# Side-chain swaps in a minibinder against urease accessory protein UreE

The binder covers an extended surface of UreE from Hyphomicrobiales, formed largely by β-strands. At one end lies a methionine-containing hydrophobic patch with acidic residues nearby. At the other, an exposed strand edge runs beside aromatic and aliphatic side chains. The 69-residue minibinder spans this surface with two helices and a C-terminal loop.

Target sequence: MIRATSIIRRDAVDSDRVVDIITLDHGDRHRRRIMMNADGGTAFLLDLDRADVLEDGDAIRLDSGWLVAVKAAPEKLIKVSTENPLDLLTLAWHIGNRHVPAEITLEAIYIGYDHVLLDMLQGLGAKTKFVDRPFRPVRGAYHHHEHGGHSGDQHHGHGHG

Starting binder sequence: HAEFERDFRHLMRAKRRWLEASDAFLDAYLRGASDEEQARLLAEFTREYAREQRISRALLRKHPDRDVN

Computed backbone of the complex, before any changes:
Amino acid sequence: MIRATSIIRRDAVDSDRVVDIITLDHGDRHRRRIMMNADGGTAFLLDLDRADVLEDGDAIRLDSGWLVAVKAAPEKLIKVSTENPLDLLTLAWHIGNRHVPAEITLEAIYIGYDHVLLDMLQGLGAKTKFVDRPFRPVRGAYHHHEHGGHSGDQHHGHGHG
Amino acid sequence: HAEFERDFRHLMRAKRRWLEASDAFLDAYLRGASDEEQARLLAEFTREYAREQRISRALLRKHPDRDVN
């Protein structure tokens, strides 16, 4: 079994040592220990000392010294926008109160699909649109918690939807 | 949006399945299960992972960008 215990950040990746690519959506990019199957068929165990976030352009270093490049997969998101910027701030408050991942920009908020949250936002007058894009939600104020969200503890299947 | 919600739930179930398969293989690997059991569980993980990838791609193709309202 090939094992990987470290991550190389994008600005340090030697492209000549990349032997495979793994394409992961956001939910699959915050891990400590999990089996991975790269796009070209390289199977390996990711086994980090602590949970970490795999960002687009990073690489996973295999024990062999070869690299698997990380690519952020597009995923179906909801783009939330308003005509009044203060209304967008209010929506960010409501979304944050539900503890769901959100990417926030000056023009829009992006969230994963959640029919209850979508209904609430539409009821508050938000413009909503499906978009396909990589997802980079804001980091929480206390992102150092022990499990790192959907960590590989014994409660697989317990995720935020 | 009922069709999208059904398809999204299908994807979420597929994600849960491959995560469970990953955990099953990892457990067998760490406890030193037989080569036959490890190979069987690795094959199961590989199948479930590939299945989730197909479902994810299909969802993106079936539901292109559009207003949700």

All structures and effects on binding described here are computed, so they are plausible estimates and not measurements. Each candidate carries one swap and is compared with the working design, meaning the best variant up to that point, beginning with the starting sequence.

## Candidate 1: D67S

Asp67, in the binder's C-terminal loop, only grazes target Thr128 and Lys129. Against the target, D67S is predicted to be a large regression from the working design, and it is dropped. The variant cannot be placed on UreE with confidence, so there are no reliable contacts to explain the loss.

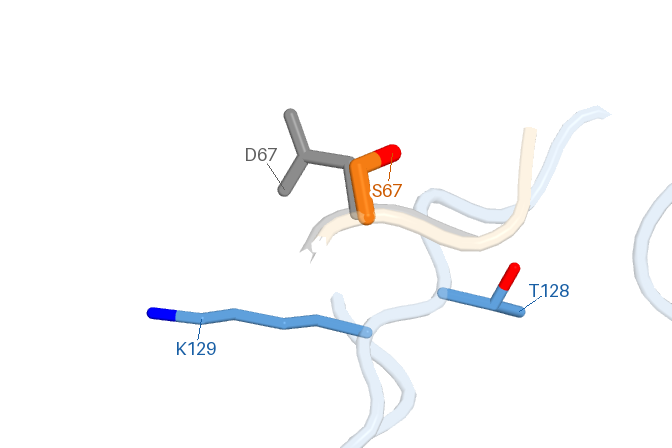
D67S beside target Thr128 and Lys129, with the old side chain in gray, the new one in orange and target residues in blue. The close-ups each come from a single predicted structure, whose polar contacts are dashed; the description keeps to bonds found in a majority of the models.

## Candidate 2: F45W

Phe45, on binder helix 2, rests against target Met35, Met36 and Asn37. The predicted effect of F45W is weaker binding, so Phe45 stays. Tryptophan keeps these partners and also reaches target Ala43. The extra reach brings no benefit, perhaps because the larger ring fits awkwardly against this strand.

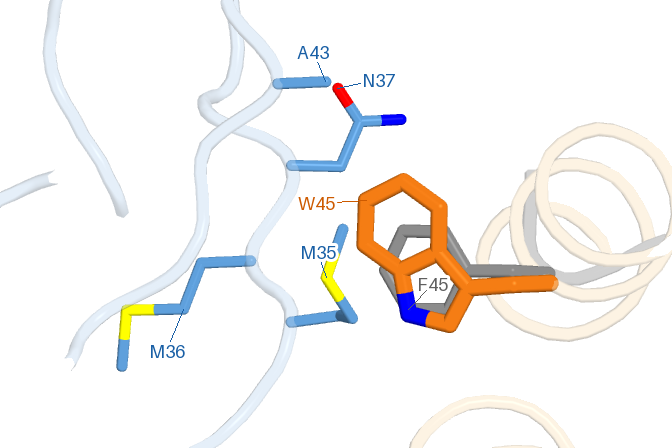
F45W with target Met35, Met36, Asn37 and Ala43.

## Candidate 3: D65G

Asp65, in the binder loop, lies against target Phe130 and Val131 and hydrogen-bonds to the backbone of target Asp132, close to that residue's negative charge. It would seem that D65G leaves computed affinity lower, and the swap is set aside. Glycine makes only glancing contact, and binder Lys15 loses its salt bridge to target Asp28. Removing the side chain probably costs packing and makes the loop more flexible.

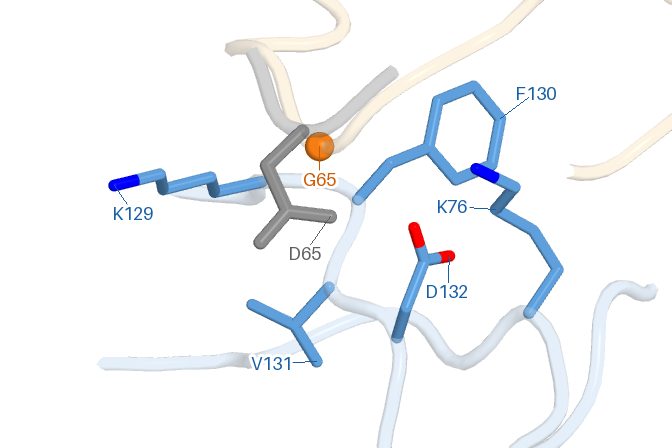
D65G with target Lys76, Phe130, Val131 and Asp132.

## Candidate 4: L26I

Leu26, on binder helix 1, contacts target Arg33 and Leu45. L26I is expected to leave the binder holding the target far more tightly, and it enters the working design. Isoleucine keeps both contacts and adds target Ile34 and Met35. Binder Ser22 also settles against that methionine, while binder Tyr49 loses its hydrogen bond to the backbone of target Asn37. Branching at the β-carbon puts bulk near the helix, which probably matches this hydrophobic patch better.

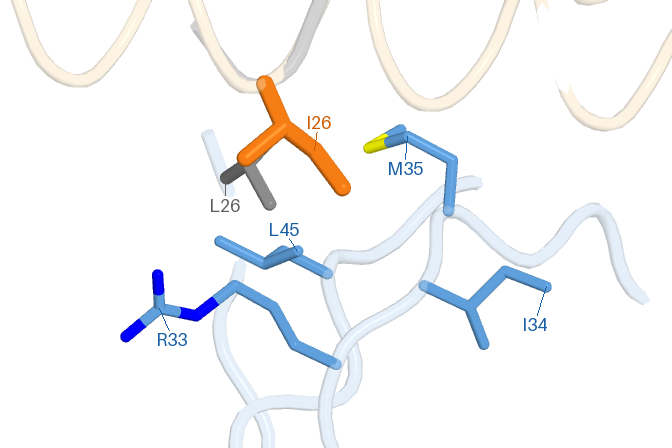
L26I with target Arg33, Ile34, Met35 and Leu45.

## Candidate 5: D67N

Binder Asp67 still sits at the margin of target Thr128 and Lys129. D67N is predicted to bring essentially no change from the working design and is not kept. Asparagine brushes the same residues. Since it has a similar shape but is neutral, the negative charge appears dispensable here.

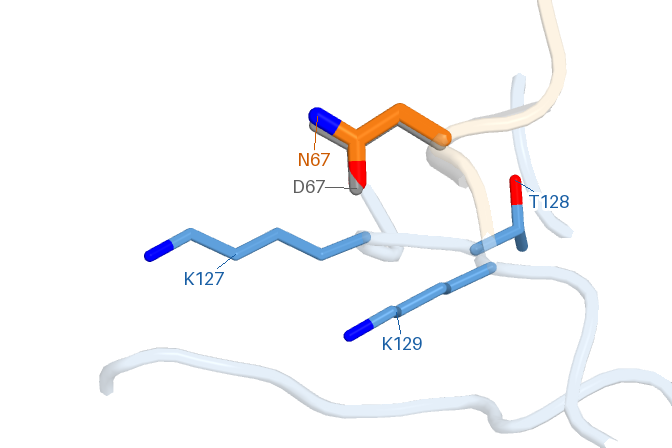
D67N with target Lys127, Thr128 and Lys129.

## Candidate 6: F45Y

This swap adds a hydroxyl to binder Phe45, which covers target Met35, Met36 and Asn37. The likely effect of F45Y, as modelled, is that binding gets weaker, so phenylalanine remains. Tyrosine hydrogen-bonds to target Asn37 and the backbone of target Met35, but packs only against the methionine, which binder Ser22 no longer leans on. The new bonds may not repay the cost of accommodating the hydroxyl and stripping water from it.

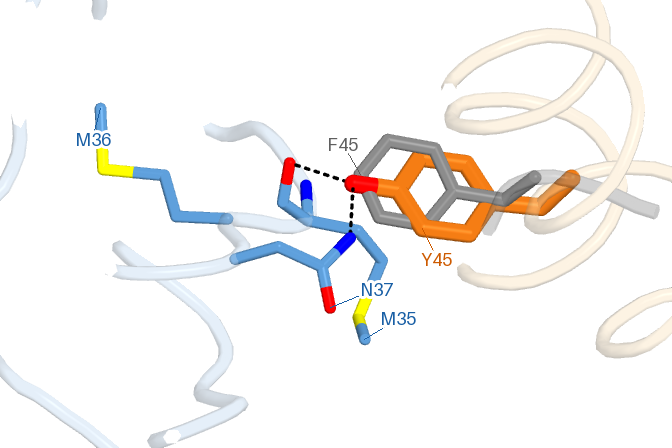
F45Y with target Met35, Met36 and Asn37.

## Candidate 7: Y49F

Tyr49, on binder helix 2, lies against target Asn37. Y49F would seem to leave predicted affinity about where it was, and it is not adopted. Phenylalanine preserves the contact. The hydroxyl makes no hydrogen bond to the target in the working design, which may be why its removal matters little.

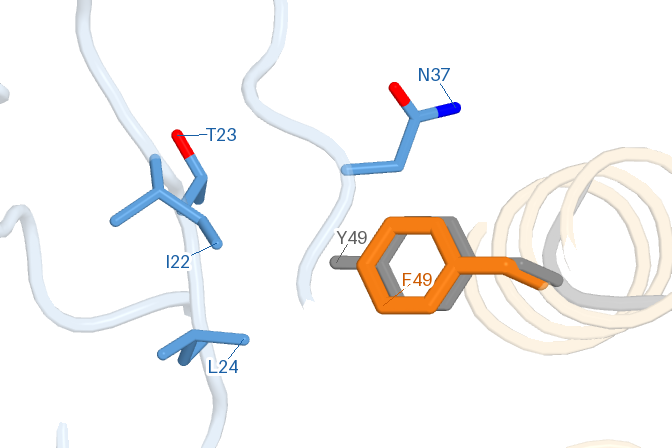
Y49F with target Ile22, Thr23, Leu24 and Asn37.

## Candidate 8: F45V

A small branched side chain replaces the ring that binder Phe45 lays over target Met35, Met36 and Asn37. By prediction, F45V leaves the binder attached about as tightly, and the working design is unchanged. Valine scarcely reaches the strand, and binder Ser22 and Ile26 lose their packing against target Met35. However, binder Leu42 now meets that methionine and binder Leu19 meets target Arg31, so redistributed packing may compensate.

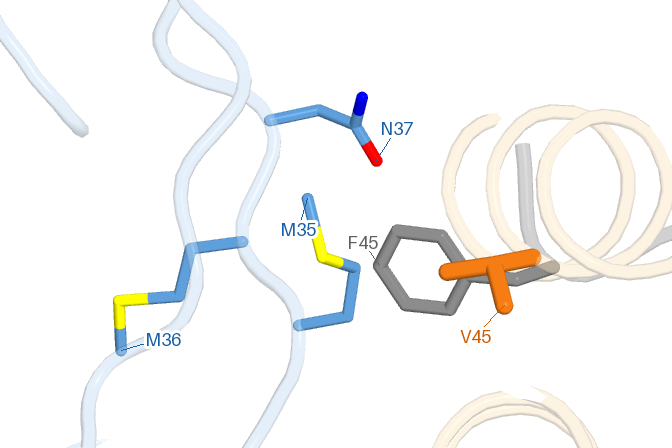
F45V with target Met35, Met36 and Asn37.

## Candidate 9: V68L

Val68, near the binder's C-terminus, sits against target Thr128, Lys129 and Phe130, while its backbone hydrogen-bonds to target Gln122 and Thr128. V68L is a predicted improvement on the working design and is carried forward. Leucine retains these interactions and extends to target Ile78 and Leu118, although binder Leu59 eases away from target Lys76. The longer side chain probably fills a hydrophobic recess more completely without disturbing the backbone pairing.

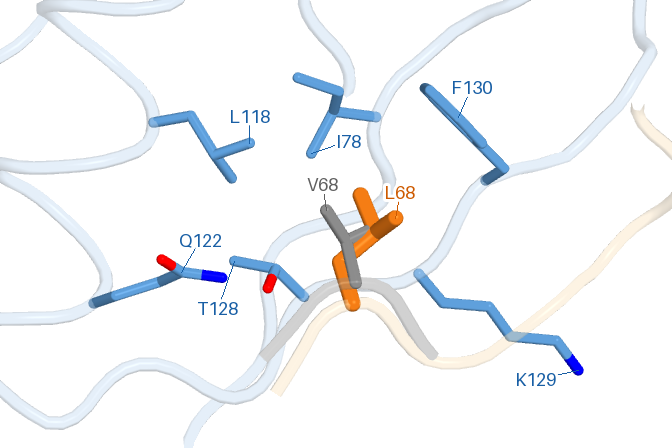
V68L with target Ile78, Leu118, Gln122, Thr128, Lys129 and Phe130.

## Candidate 10: I26M

Binder Ile26 contacts target Arg33, Ile34, Met35 and Leu45. The computed effect of I26M is much weaker binding, so isoleucine is retained. Methionine touches only target Arg33 and Leu45, as leucine does, and binder Ser22 stops packing against target Met35. Hydrophobicity alone seems insufficient here, since both side chains lacking a β-branch fare much worse than isoleucine.

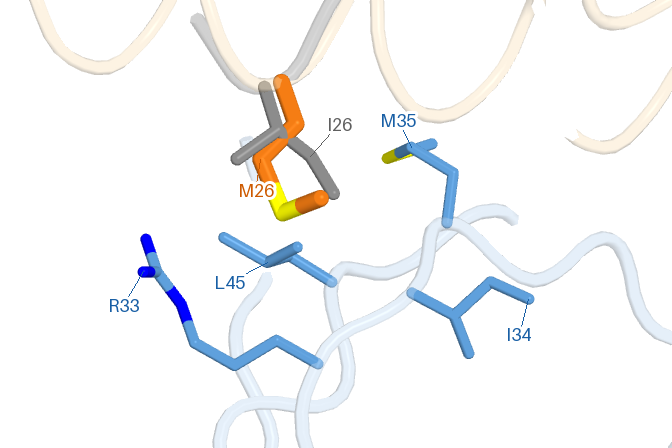
I26M with target Arg33, Ile34, Met35 and Leu45.

## Candidate 11: F45V

With Leu68 now in the binder, valine again replaces Phe45 over target Met35, Met36 and Asn37. It would seem that F45V leaves modelled affinity roughly unchanged, and it is not taken up. Valine packs against target Met35 alone, while binder Ser22 and Ile26 cease to. Binder Leu19 again gains target Arg31. The interface apparently can adjust to a smaller residue here.

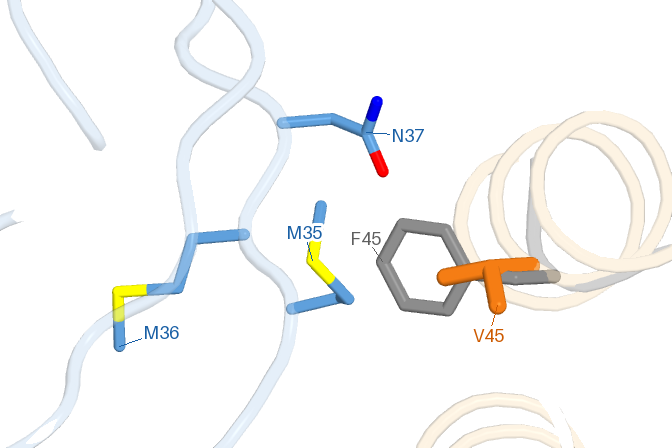
F45V beside target Met35, Met36 and Asn37.

## Candidate 12: D65N

Binder Asp65 contacts target Phe130 and Val131 and bonds to the backbone of the similarly charged target Asp132. D65N is expected to leave binding about as tight, so Asp65 stays. Asparagine keeps the packing and the hydrogen bond while removing the like-charge pairing. This suggests that repulsion between the aspartates costs little.

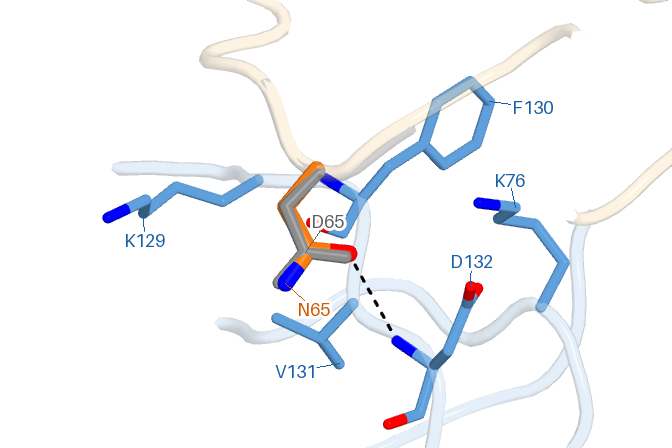
D65N with target Lys76, Phe130, Val131 and Asp132.

## Candidate 13: F45Y

Tyrosine is now tried in the Leu68 binder, where Phe45 still lies across target Met35, Met36 and Asn37. F45Y is a computed regression from the working design and is discarded. Tyrosine touches target Met35 and bonds to its backbone but gives up the other partners. Binder Phe8, Ser22 and Leu42 also lose packing, despite a new salt bridge from binder Asp65 to target Lys76. The added polar bulk again appears to suit this site poorly.

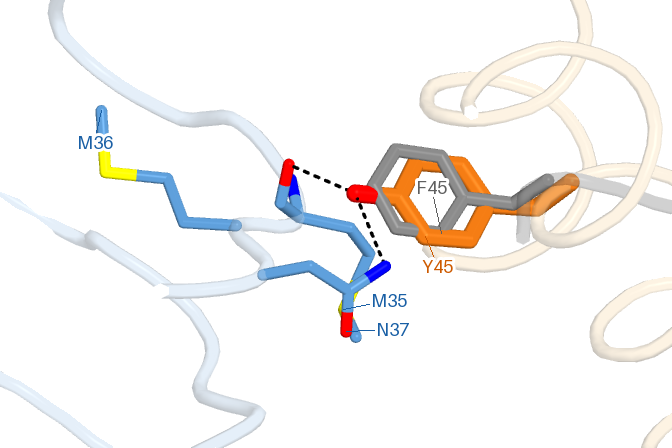
F45Y beside target Met35, Met36 and Asn37.

## Candidate 14: F25I

Phe25, on binder helix 1, rests on target Met1 and Met35. The expected effect of F25I is that binding gets neither appreciably stronger nor weaker, and Phe25 is kept. Isoleucine reaches both methionines, though binder Leu42 loses touch with target Met1. The position seems to be served by an aliphatic side chain as well as by a ring.

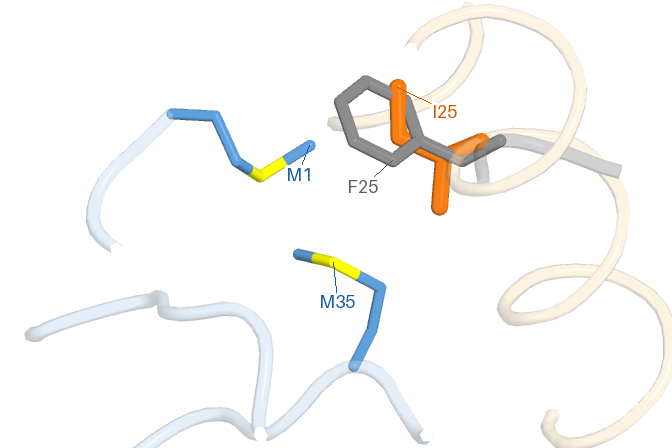
F25I with target Met1 and Met35.

## Candidate 15: L59F

Leu59, on binder helix 2, only skims target Lys76 in the working design. L59F appears to leave predicted affinity near where it was and is not carried forward. The ring packs against the lysine, but binder Leu60 loses target Glu75 and binder Lys15 loses its salt bridge to target Asp28. Gains and losses across the interface may roughly cancel.

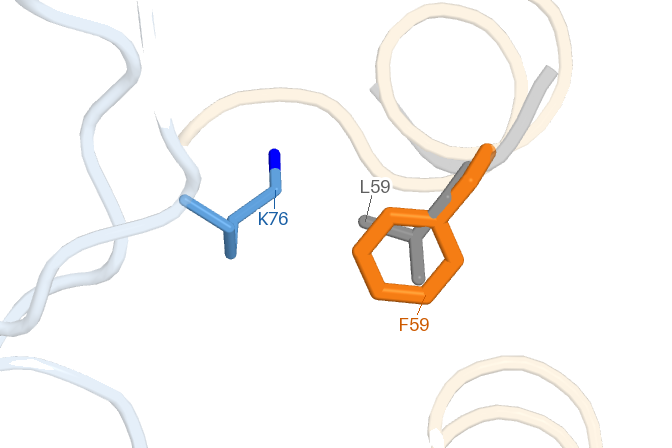
L59F with target Lys76.

## Candidate 16: W18R

Trp18, on binder helix 1, leans on target Ile34. W18R is predicted to leave the binder gripping the target more tightly, and it joins the working design. Arginine gives up that packing and forms a salt bridge with target Asp28, replacing the one from binder Lys15. Binder Leu19 also loses target Ile34, while binder Leu59 regains target Lys76. A long cationic side chain probably complements this acidic part of UreE better than an indole does.

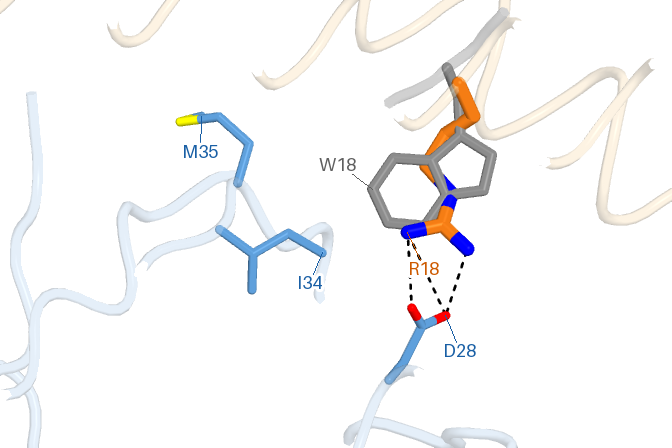
W18R with target Asp28, Ile34 and Met35.

## Candidate 17: D67H

Binder Asp67 makes only faint contact with target Lys127, Thr128 and Lys129. In predicted binding, D67H amounts to no real change from the working design, and it is left out. Histidine remains peripheral, while binder Asn69 gains packing against target Gln122. Tolerance of both histidine and asparagine suggests that this side chain has no specific partner, leaving the serine result unexplained.

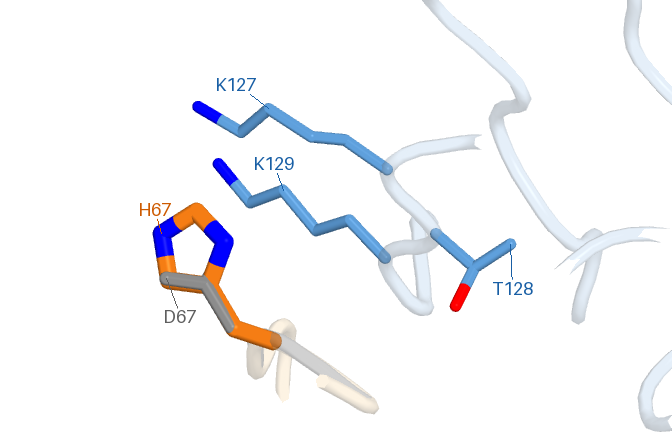
D67H with target Lys127, Thr128 and Lys129.

## Candidate 18: D65R

This swap reverses the charge of binder Asp65, which touches target Phe130 and Val131 and bonds to the backbone of target Asp132. The modelled effect of D65R is binding of about the same strength, so aspartate remains. Arginine loses the hydrogen bond, packs only against target Val131 and approaches the positive target Lys79 and Lys129. Every tolerated residue here touches that valine, so this contact, or simply a backbone stiffer than glycine's, may matter more than charge.

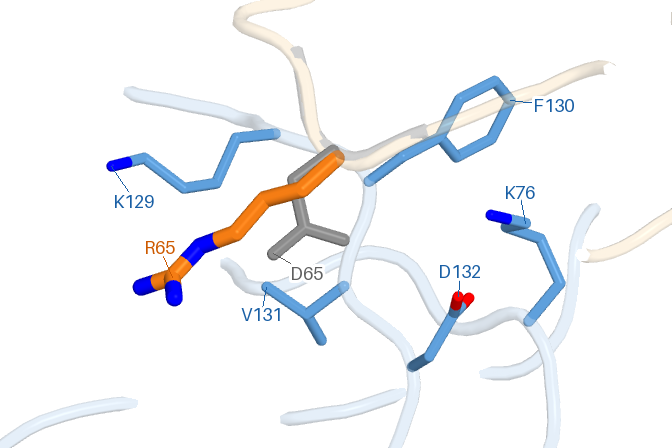
D65R with target Lys129, Phe130, Val131 and Asp132.

## Candidate 19: L30K

Leu30, on binder helix 1, lies just within reach of target Arg33. It would seem that L30K leaves computed affinity much as it was, and the working design stands. Lysine brings a positive charge near the arginine. At the rim of the interface, water probably screens the repulsion.

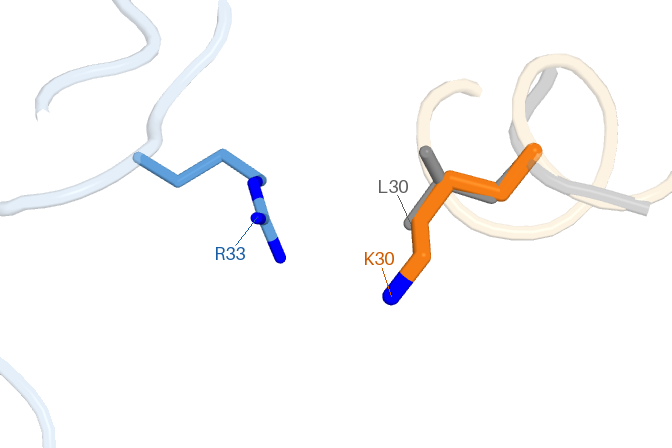
L30K with target Arg33.

## The final design: L26I, V68L and W18R

The best design in the series is candidate 16, which combines L26I, V68L and W18R. It is predicted to bind far better than the starting design, and its interface is modelled with confidence.

Final binder sequence: HAEFERDFRHLMRAKRRRLEASDAFIDAYLRGASDEEQARLLAEFTREYAREQRISRALLRKHPDRDLN

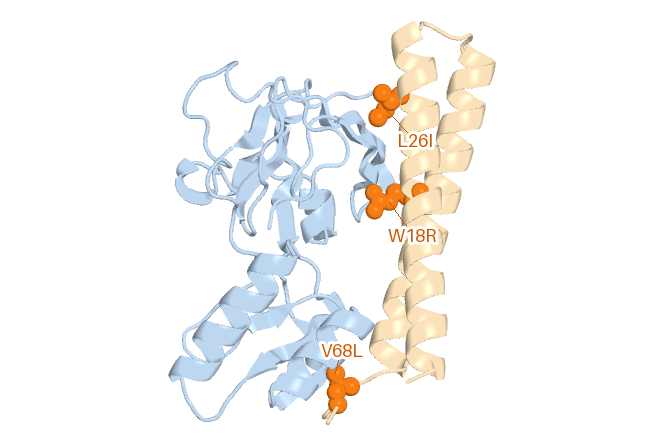
The final complex, with UreE in pale blue, the binder in pale orange and the side chains changed by W18R, L26I and V68L as orange spheres.

## What UreE wants from a binder

The predictions favor closely fitted aliphatic side chains at both ends of the site. Binder position 26 does best with β-branched isoleucine against target Arg33, Ile34, Met35 and Leu45. Binder position 68 prefers leucine to valine, reaching target Ile78 and Leu118 while the backbones of binder Arg66 and Leu68 pair with target Phe130 and Thr128. Between these anchors, positive charge is favored, with binder Arg18 facing target Asp28 and binder Lys15 facing target Asp25. Binder Phe4, Glu5 and Phe8 cover target Tyr113, although no swap tests their importance.

Other binder positions allow more choice: phenylalanine or valine at 45, phenylalanine or isoleucine at 25, tyrosine or phenylalanine at 49, and leucine or phenylalanine at 59. Charge seems to matter little at 30, 65 and 67. The predictions disfavor leucine or methionine at 26, tryptophan or tyrosine at 45, glycine at 65 and, for reasons the contacts do not reveal, serine at 67.